# Mutating a minibinder against PurS

The target is phosphoribosylformylglycinamidine synthase subunit PurS, from Thermoplasmata.

Target sequence: MLKAKVEVRLKKGVVDPEGKNITKALHLLHFNEVKEVKVAKVFEIFIADEKKEEAMKKVDEMCKKLLANPVINEYSISIEEIHD

Starting minibinder: SREERLQREIRELLRKLEALEREVAEAVPRYAKDPALRFRAQFRLDEADDYRRAIERIEFDDGEDYRELKGSYEYLRSMIDVLEDLLREAERAR

Predicted structure:
């Protein structure tokens, strides 16, 4: 069985309002050394009965069709084999 | 200033996005019987709602530079385009 890990981030130059709100909250909690918080989503996708090469292609398609918006997101994919 | 103008445009896009979210949320369950379309629509609605609500909490009085505002404008435009496409897809489904 394969586990694909997809990290989806905002491209540089897009306001990250959740990150900005978290930064503000951390300052209120006295973590004033925090300059910036950036938020990313990580999807762990478990894929049965597939080869890594085909799984990579399919996961990339999942990102393009659903998990990311290519106008404002960047994403990275890593795939590992896991055993049960 | 161009920052102030862009801030006003962003607020207008936020209002348009909110209205479009309601339109998609109404149209998809009414017209689309395909479970995949219904799931994709809900996924995008949740994404749009989360970003809109988060950015509405930010005051743009000062501190945001032009590049950040422009990036957010482009993001909102792209989300509107995605939701408009979903609405058209739902309408085609009757």
């Amino acid at each position: 069985m394969l586990k694909a890990k997809v990290e989806v981030r905002l491209k540089k130059g897009v306001v990250d309002p959740e990150g900005k709100n978290i930064t503000k909250a951390l300052h209120l909690l006295h973590f004033n050394e925090v300059k910036e918080v950036k938020v990313a989503k990580v999807f762990e996708i478990f894929i049965a009965d597939e080869k890594k090469e085909e799984a990579m292609k399919k996961v990339d398609e999942m990102c393009k069709k659903l998990l990311a918006n290519p106008v404002i997101n960047e994403y990275s994919i890593s795939i590992e084999e896991i055993h049960d | 200033s161009r920052e102030e103008r862009l801030q006003r445009e962003i607020r207008e896009l936020l209002r348009k996005l909110e209205a479009l979210e309601r339109e998609v949320a109404e149209a998809v369950p009414r017209y689309a019987k395909d479970p995949a379309l219904r799931f994709r629509a809900q996924f995008r609605l949740d994404e749009a709602d989360d970003y809109r609500r988060a950015i509405e909490r930010i005051e743009f009085d000062d501190g945001e530079d032009y590049r950040e505002l422009k990036g957010s404008y482009e993001y909102l435009r792209s989300m509107i385009d995605v939701l408009e496409d979903l609405l058209r897809e739902a309408e085609r489904a009757r």

All structures and binding outcomes here are computed, not measured.

## p.Ile55Phe + p.Arg57Val + p.Glu64Asp

Does this variant gain or lose affinity compared with the starting design?

Result: Neither; predicted affinity is conserved.

In the binder's second helix, Phe55 keeps isoleucine's contact with target Pro17 and also reaches target Val15. Binder position 57 only grazes target Asn21 either way, while the shorter loop residue Asp64 gives up a faint contact with target Lys20. The start remains the running best.

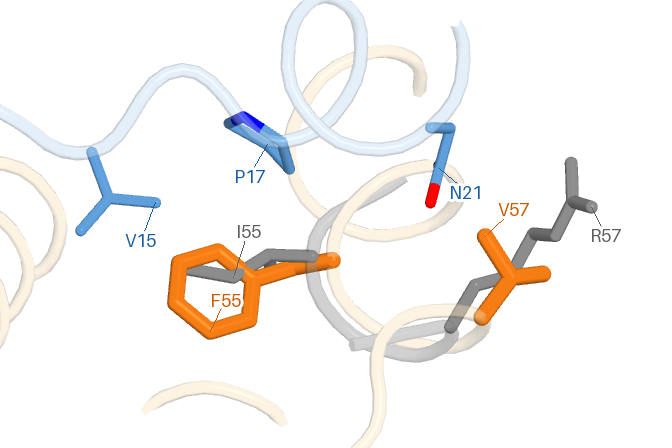
p.Ile55Phe and p.Arg57Val beside target Val15, Pro17 and Asn21, with old side chains gray, new ones orange and target residues blue. Dashes in these pictures mark polar contacts in a single prediction; a bond that most other predictions lack is treated as absent in the text.

## p.Arg57Glu

How would you rate this charge reversal?

Result: Neutral for predicted binding, most likely.

Like arginine, binder Glu57 just brushes target Asn21, so its charge probably matters little here. The mutation is not kept.

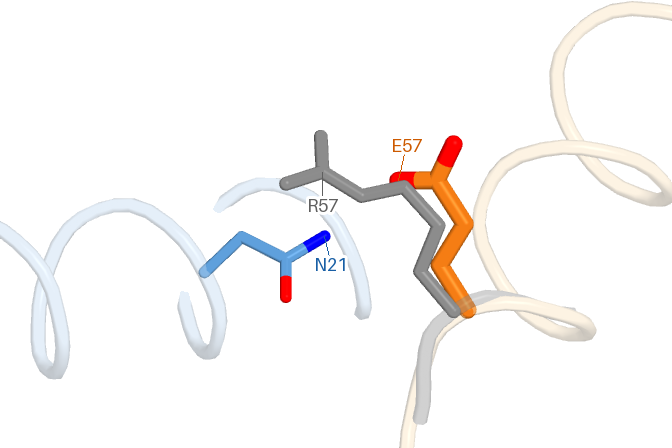
p.Arg57Glu beside target Asn21.

## p.Phe43Leu + p.Tyr51Trp + p.Tyr75Gln

Is this combination harmful or helpful?

Result: Harmful to predicted binding, apparently.

In the running best, binder Phe43 rests on target Leu66 and Leu67. Binder Tyr51 covers target Pro17 and hydrogen-bonds to the target's Val15 backbone, and Tyr75, in the binder's third helix, lies against target Val14 and Ile72. With all three replaced, the variant cannot be placed reliably and is dropped. Disturbed hydrophobic packing is a plausible cause, but no single mutation can be blamed.

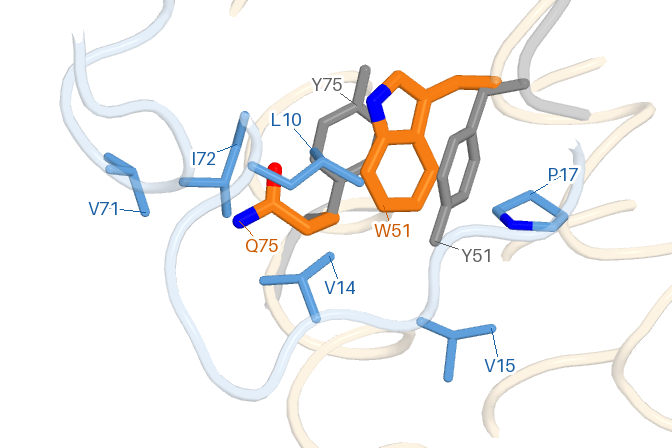
p.Tyr51Trp and p.Tyr75Gln, laid onto the earlier design's pose, near target Leu10, Val14, Val15, Pro17, Val71 and Ile72.

## p.Arg40Ala + p.Ile55Val

For binding, is this variant an upgrade or a downgrade?

Result: A predicted downgrade.

Both mutations shorten side chains in the binder's second helix, where Arg40 skims target Leu66 and Ile55 meets target Pro17. The variant's binding position is uncertain, and these modest contacts do not explain the loss. It is set aside.

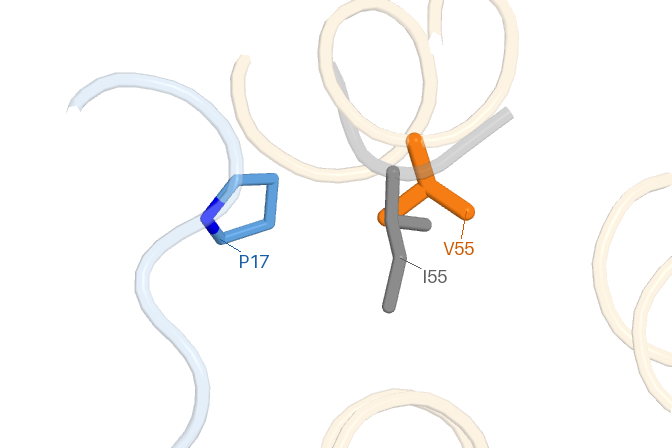
p.Ile55Val beside target Pro17.

## p.Phe43Glu + p.Arg44Leu

Is this pair affinity-enhancing, affinity-reducing or affinity-neutral?

Result: Affinity-reducing, as modelled.

No dependable complex emerges, and the pair is discarded. Glutamate brings a charge to where binder Phe43 covers target Leu66 and Leu67. Leucine cannot make the side-chain hydrogen bonds available to binder Arg44, which bonds to the target's Leu66 backbone. Either change could be costly.

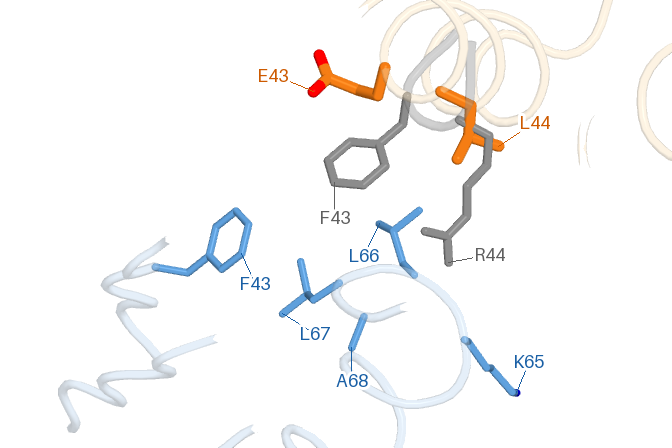
p.Arg44Leu and p.Phe43Glu near target Phe43, Lys65, Leu66, Leu67 and Ala68.

## p.Ile55Ala

With this swap, does the binder hold the target any differently?

Result: Yes, it is predicted to hold on better.

Binder Ala55 still touches target Pro17. Elsewhere, binder Phe39, Ala54 and Phe60 gain contacts with target Leu66, Glu18 and Val15 respectively. Binder Glu68 loses its salt bridge to target Lys20, and binder Ser78 leaves target Val71. The smaller side chain may let the binder settle differently. This becomes the running best.

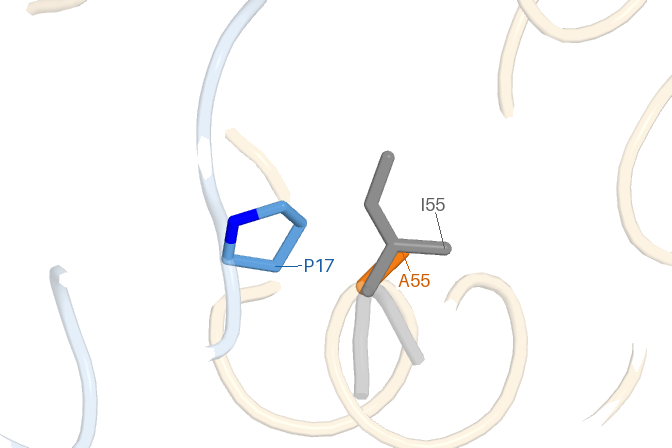
p.Ile55Ala beside target Pro17.

## p.Phe43Trp + p.Ala54Asn

Does this variant gain or lose affinity compared with the running best?

Result: It gains predicted affinity.

Binder Trp43 keeps the contacts with target Leu66 and Leu67, reaches the target's own Phe43, and hydrogen-bonds to the target's Leu66 backbone, something phenylalanine's ring cannot do. Binder Asn54 retains alanine's packing on target Pro17 and Glu18 and its backbone bond to target Asn21, then adds another hydrogen bond to that asparagine. Either mutation may contribute. Both are carried forward, although binder Asp50 now sits near the like-charged target Glu18.

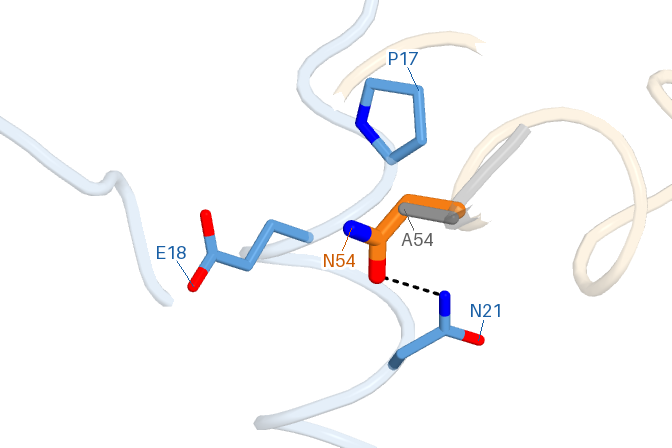
p.Ala54Asn beside target Pro17, Glu18 and Asn21.

## p.Tyr51Trp + p.Arg57Asp + p.Gly71Ile

How would you rate these mutations together?

Result: Most likely very harmful, by prediction.

Binder Trp51 stays on target Pro17 but lacks tyrosine's bond to the target's Val15 backbone, and binder Asp57 pulls back from target Asn21. Binder Ile71 presses on target Gly13 and Val14, which glycine scarcely reaches. Meanwhile, binder Ser72 loses its own bond to target Val15, and binder Tyr75 leaves target Leu10 and Val14. The added bulk may displace this target loop's partners. Nothing is kept.

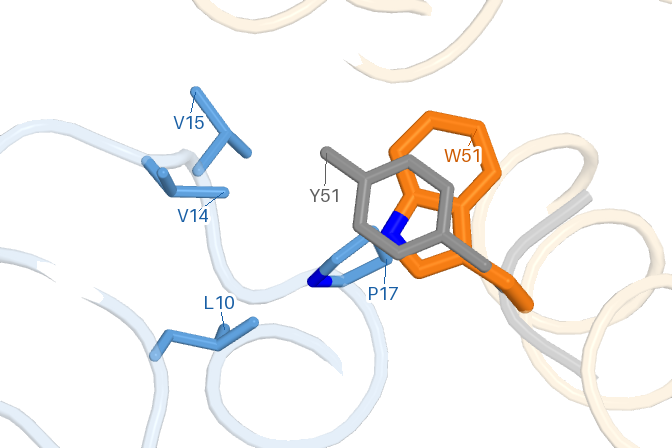
p.Tyr51Trp near target Leu10, Val14, Val15 and Pro17.

## p.Arg40Asn + p.Tyr75Val

Is this pair harmful or helpful?

Result: Neither, apparently; predicted binding is about the same.

Binder position 40 remains at the fringe of target Lys65 and Leu66. Binder Val75 loses tyrosine's reach to target Leu10 but still meets target Val14 and Ile72, suggesting that a small hydrophobic side chain suffices. The running best stands.

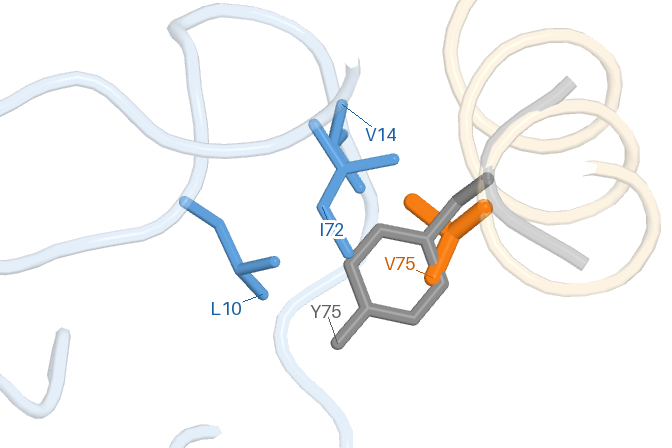
p.Tyr75Val near target Leu10, Val14 and Ile72.

## p.Ile58Val

Is this variant an upgrade or a downgrade?

Result: Neither; a predicted sideways move.

Shortening this binder loop residue removes its contact with target Pro17 and preserves the one with target Lys20. Other binder residues still cover the proline, which may explain the tolerance. Isoleucine stays.

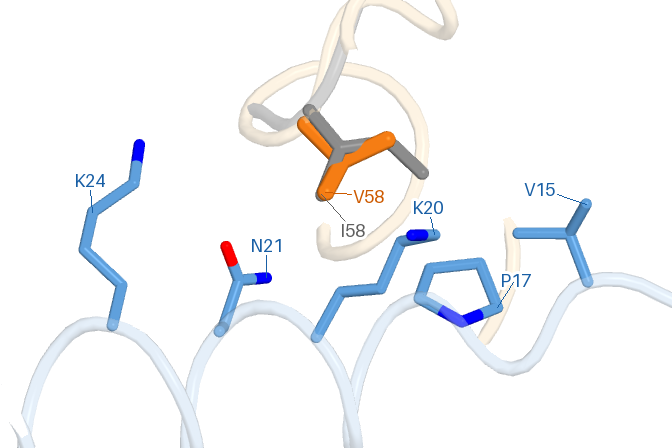
p.Ile58Val near target Val15, Pro17, Lys20, Asn21 and Lys24.

## p.Tyr51Phe + p.Ala55Leu

Is this pair affinity-enhancing, affinity-reducing or affinity-neutral?

Result: Affinity-reducing, in the prediction.

Without a hydroxyl, binder Phe51 trades the hydrogen bond to target Val15 for packing against it. Both new residues touch target Pro17, as the old ones do. Binder Glu68 regains its salt bridge with target Lys20, but binder Phe60 and Ser72 both lose target Val15. Thinner coverage of that valine may contribute, and the pair is not adopted.

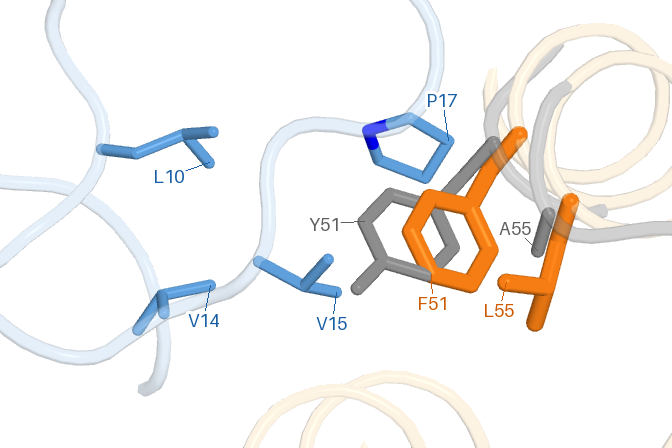
p.Tyr51Phe and p.Ala55Leu near target Leu10, Val14, Val15 and Pro17.

## p.Tyr51Phe + p.Glu64Phe + p.Tyr75Val

Do these swaps change the binder's hold on the target?

Result: Yes, it is expected to hold on better.

Binder Phe51 keeps target Pro17 while losing the bond to target Val15, and binder Val75 again keeps target Val14 and Ile72. In the binder's loop, Phe64 replaces a salt bridge to target Lys20 with packing on that lysine and target Val15, which binder Glu68 now also touches. Lysine's long hydrocarbon stem and the valine both suit an aromatic ring. Phe64 is a plausible source of the gain, though this variant does not isolate it. All three enter the running best.

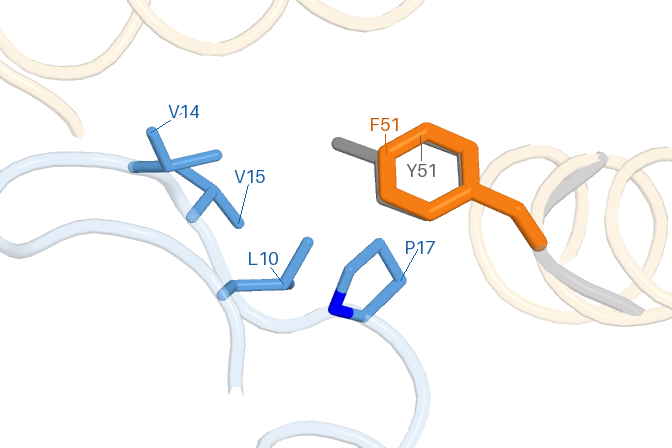
p.Tyr51Phe near target Leu10, Val14, Val15 and Pro17.

## p.Glu68Lys

Does this variant gain or lose affinity compared with the running best?

Result: It loses a great deal of predicted affinity.

Glu68, in the binder's third helix, lies against target Val15 and has paired with target Lys20 in earlier designs. With lysine there, no trustworthy binding arrangement is found. In this setting, an extra positive charge may be repelled by the target's lysine. The mutation is not kept.

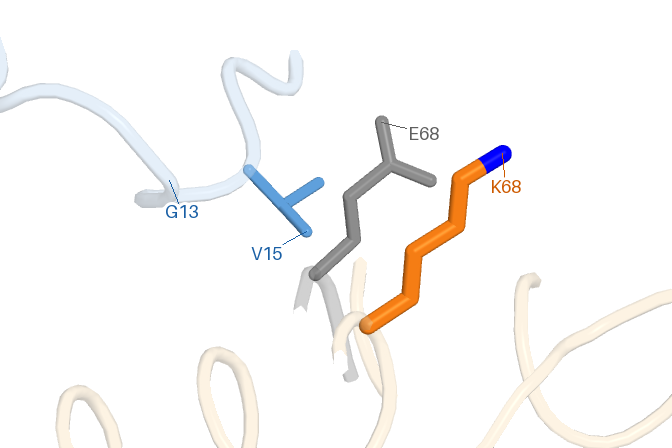
p.Glu68Lys near target Gly13 and Val15.

## p.Glu47Lys + p.Glu68Lys

How would you rate this double charge reversal?

Result: Most likely very harmful to predicted binding.

Binder position 47 goes from grazing target Asn73 to sitting near target Lys41. Binder Lys68 keeps the contact with target Val15 but lies close to target Lys20, and binder Ser72 loses its bond to the target's Val15 backbone. Each new lysine faces a like charge, which supports repulsion as an explanation. The variant is dropped.

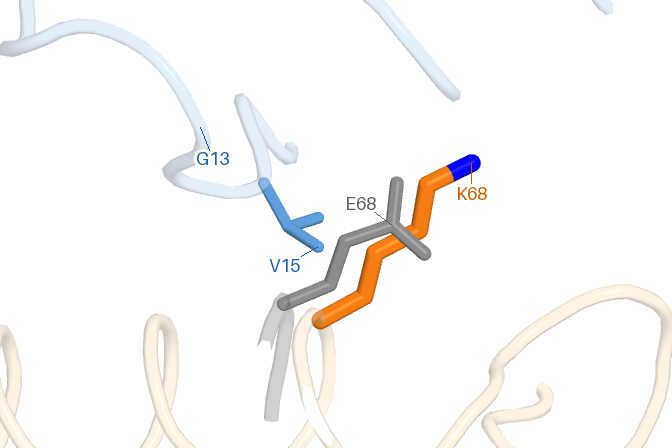
p.Glu68Lys near target Gly13 and Val15.

## p.Phe51Trp + p.Phe60His + p.Phe64Glu

Is this combination harmful or helpful?

Result: Apparently very harmful, as modelled.

Binder Trp51 still meets target Pro17, but the more polar His60 and Glu64 both let go of target Val15, and Glu64 hardly reaches target Lys20. Binder Ser72 and Val75 also lose their links to target Val15 and Val14 respectively. A restored salt bridge from binder Glu68 to target Lys20 seems unable to make up for this. The running best is unchanged.

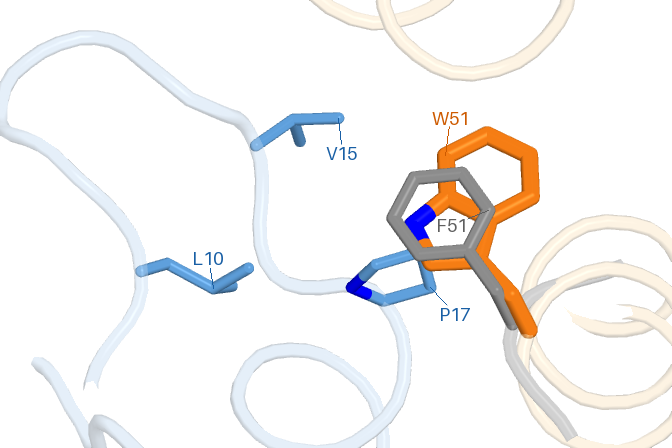
p.Phe51Trp near target Leu10, Val15 and Pro17.

## p.Ala55Leu + p.Gly63Glu + p.Glu68Lys

Is this variant an upgrade or a downgrade?

Result: A predicted upgrade.

Binder Leu55 keeps alanine's contact with target Pro17. Where glycine makes no lasting contact, binder Glu63 lies on target Val15 and forms a salt bridge with target Lys20, though it also nears the like-charged target Glu36. Binder Asp61 pairs with that lysine too, and binder Lys68 now spans target Gly13 and Val15. Binder Phe60 and Ser72 lose their links to target Val15, so these appear replaceable.

The acidic loop may satisfy target Lys20 and make a nearby lysine tolerable, though the mutations' separate effects are unresolved. All three are carried forward.

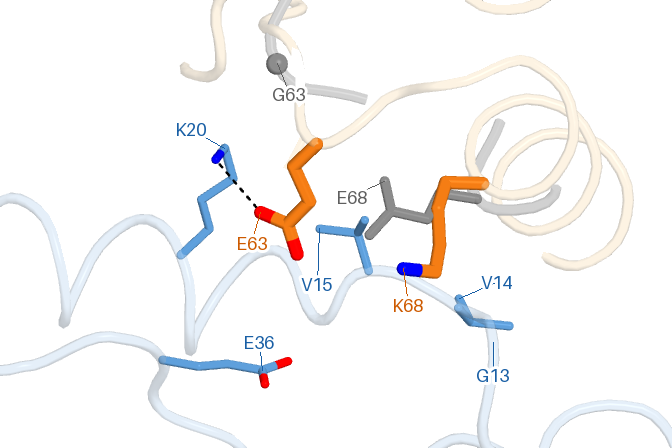
p.Glu68Lys and p.Gly63Glu near target Gly13, Val14, Val15, Lys20 and Glu36.

## p.Phe64Glu

Is this mutation affinity-enhancing, affinity-reducing or affinity-neutral?

Result: Affinity-reducing, by prediction.

Binder Phe64 covers target Val15 and Lys20, whereas glutamate finds no stable partner. Binder Asp61 also loses its salt bridge to target Lys20, and binder Lys68 leaves target Gly13. This lone change suggests that the ring both buries hydrophobic surface and helps position its neighbours. Phenylalanine stays.

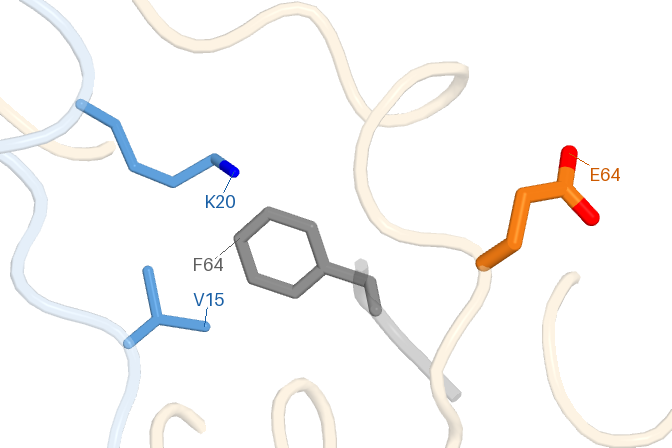
p.Phe64Glu near target Val15 and Lys20.

## The final design

The overall best carries p.Phe43Trp + p.Tyr51Phe + p.Ala54Asn + p.Ile55Leu + p.Gly63Glu + p.Glu64Phe + p.Glu68Lys + p.Tyr75Val. It is predicted to bind far better than the start, with a confidently modelled interface.

Final sequence: SREERLQREIRELLRKLEALEREVAEAVPRYAKDPALRFRAQWRLDEADDFRRNLERIEFDDEFDYRKLKGSYEVLRSMIDVLEDLLREAERAR

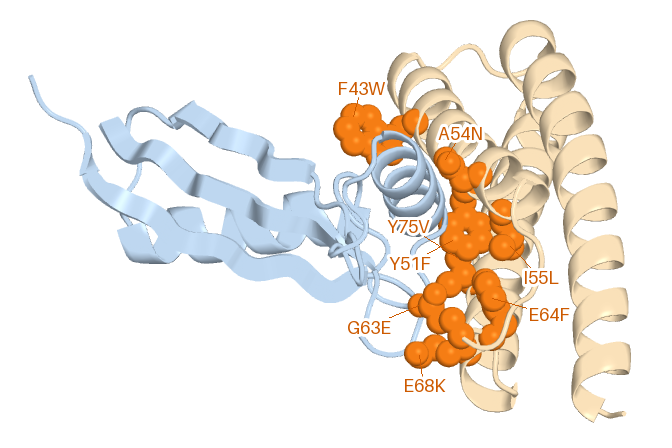
The final complex, with the target pale blue, the binder pale orange and side chains that differ from the start as orange spheres.

## What this target wants

At target Leu66 and Leu67, the predictions favor an aromatic residue at binder position 43, with tryptophan in the best design, beside Arg44, which bonds to the target's Leu66 and Ala68 backbone. Around target Pro17, they favor a ring at binder position 51 and a hydrogen-bonding asparagine at 54. The best size at 55 seems to depend on its surroundings.

At target Val15 and Lys20, the clearest preference is for binder Phe64 over glutamate, with acidic partners for the lysine at binder positions 61 and 63. Valine at binder position 75 appears sufficient for target Val14 and Ile72.

The predictions discourage polar replacements for the binder's interface aromatics, and lysine at 68 without the accompanying changes at 55 and 63. Every variant with tryptophan at binder position 51 also fares worse, although that mutation is never tested alone.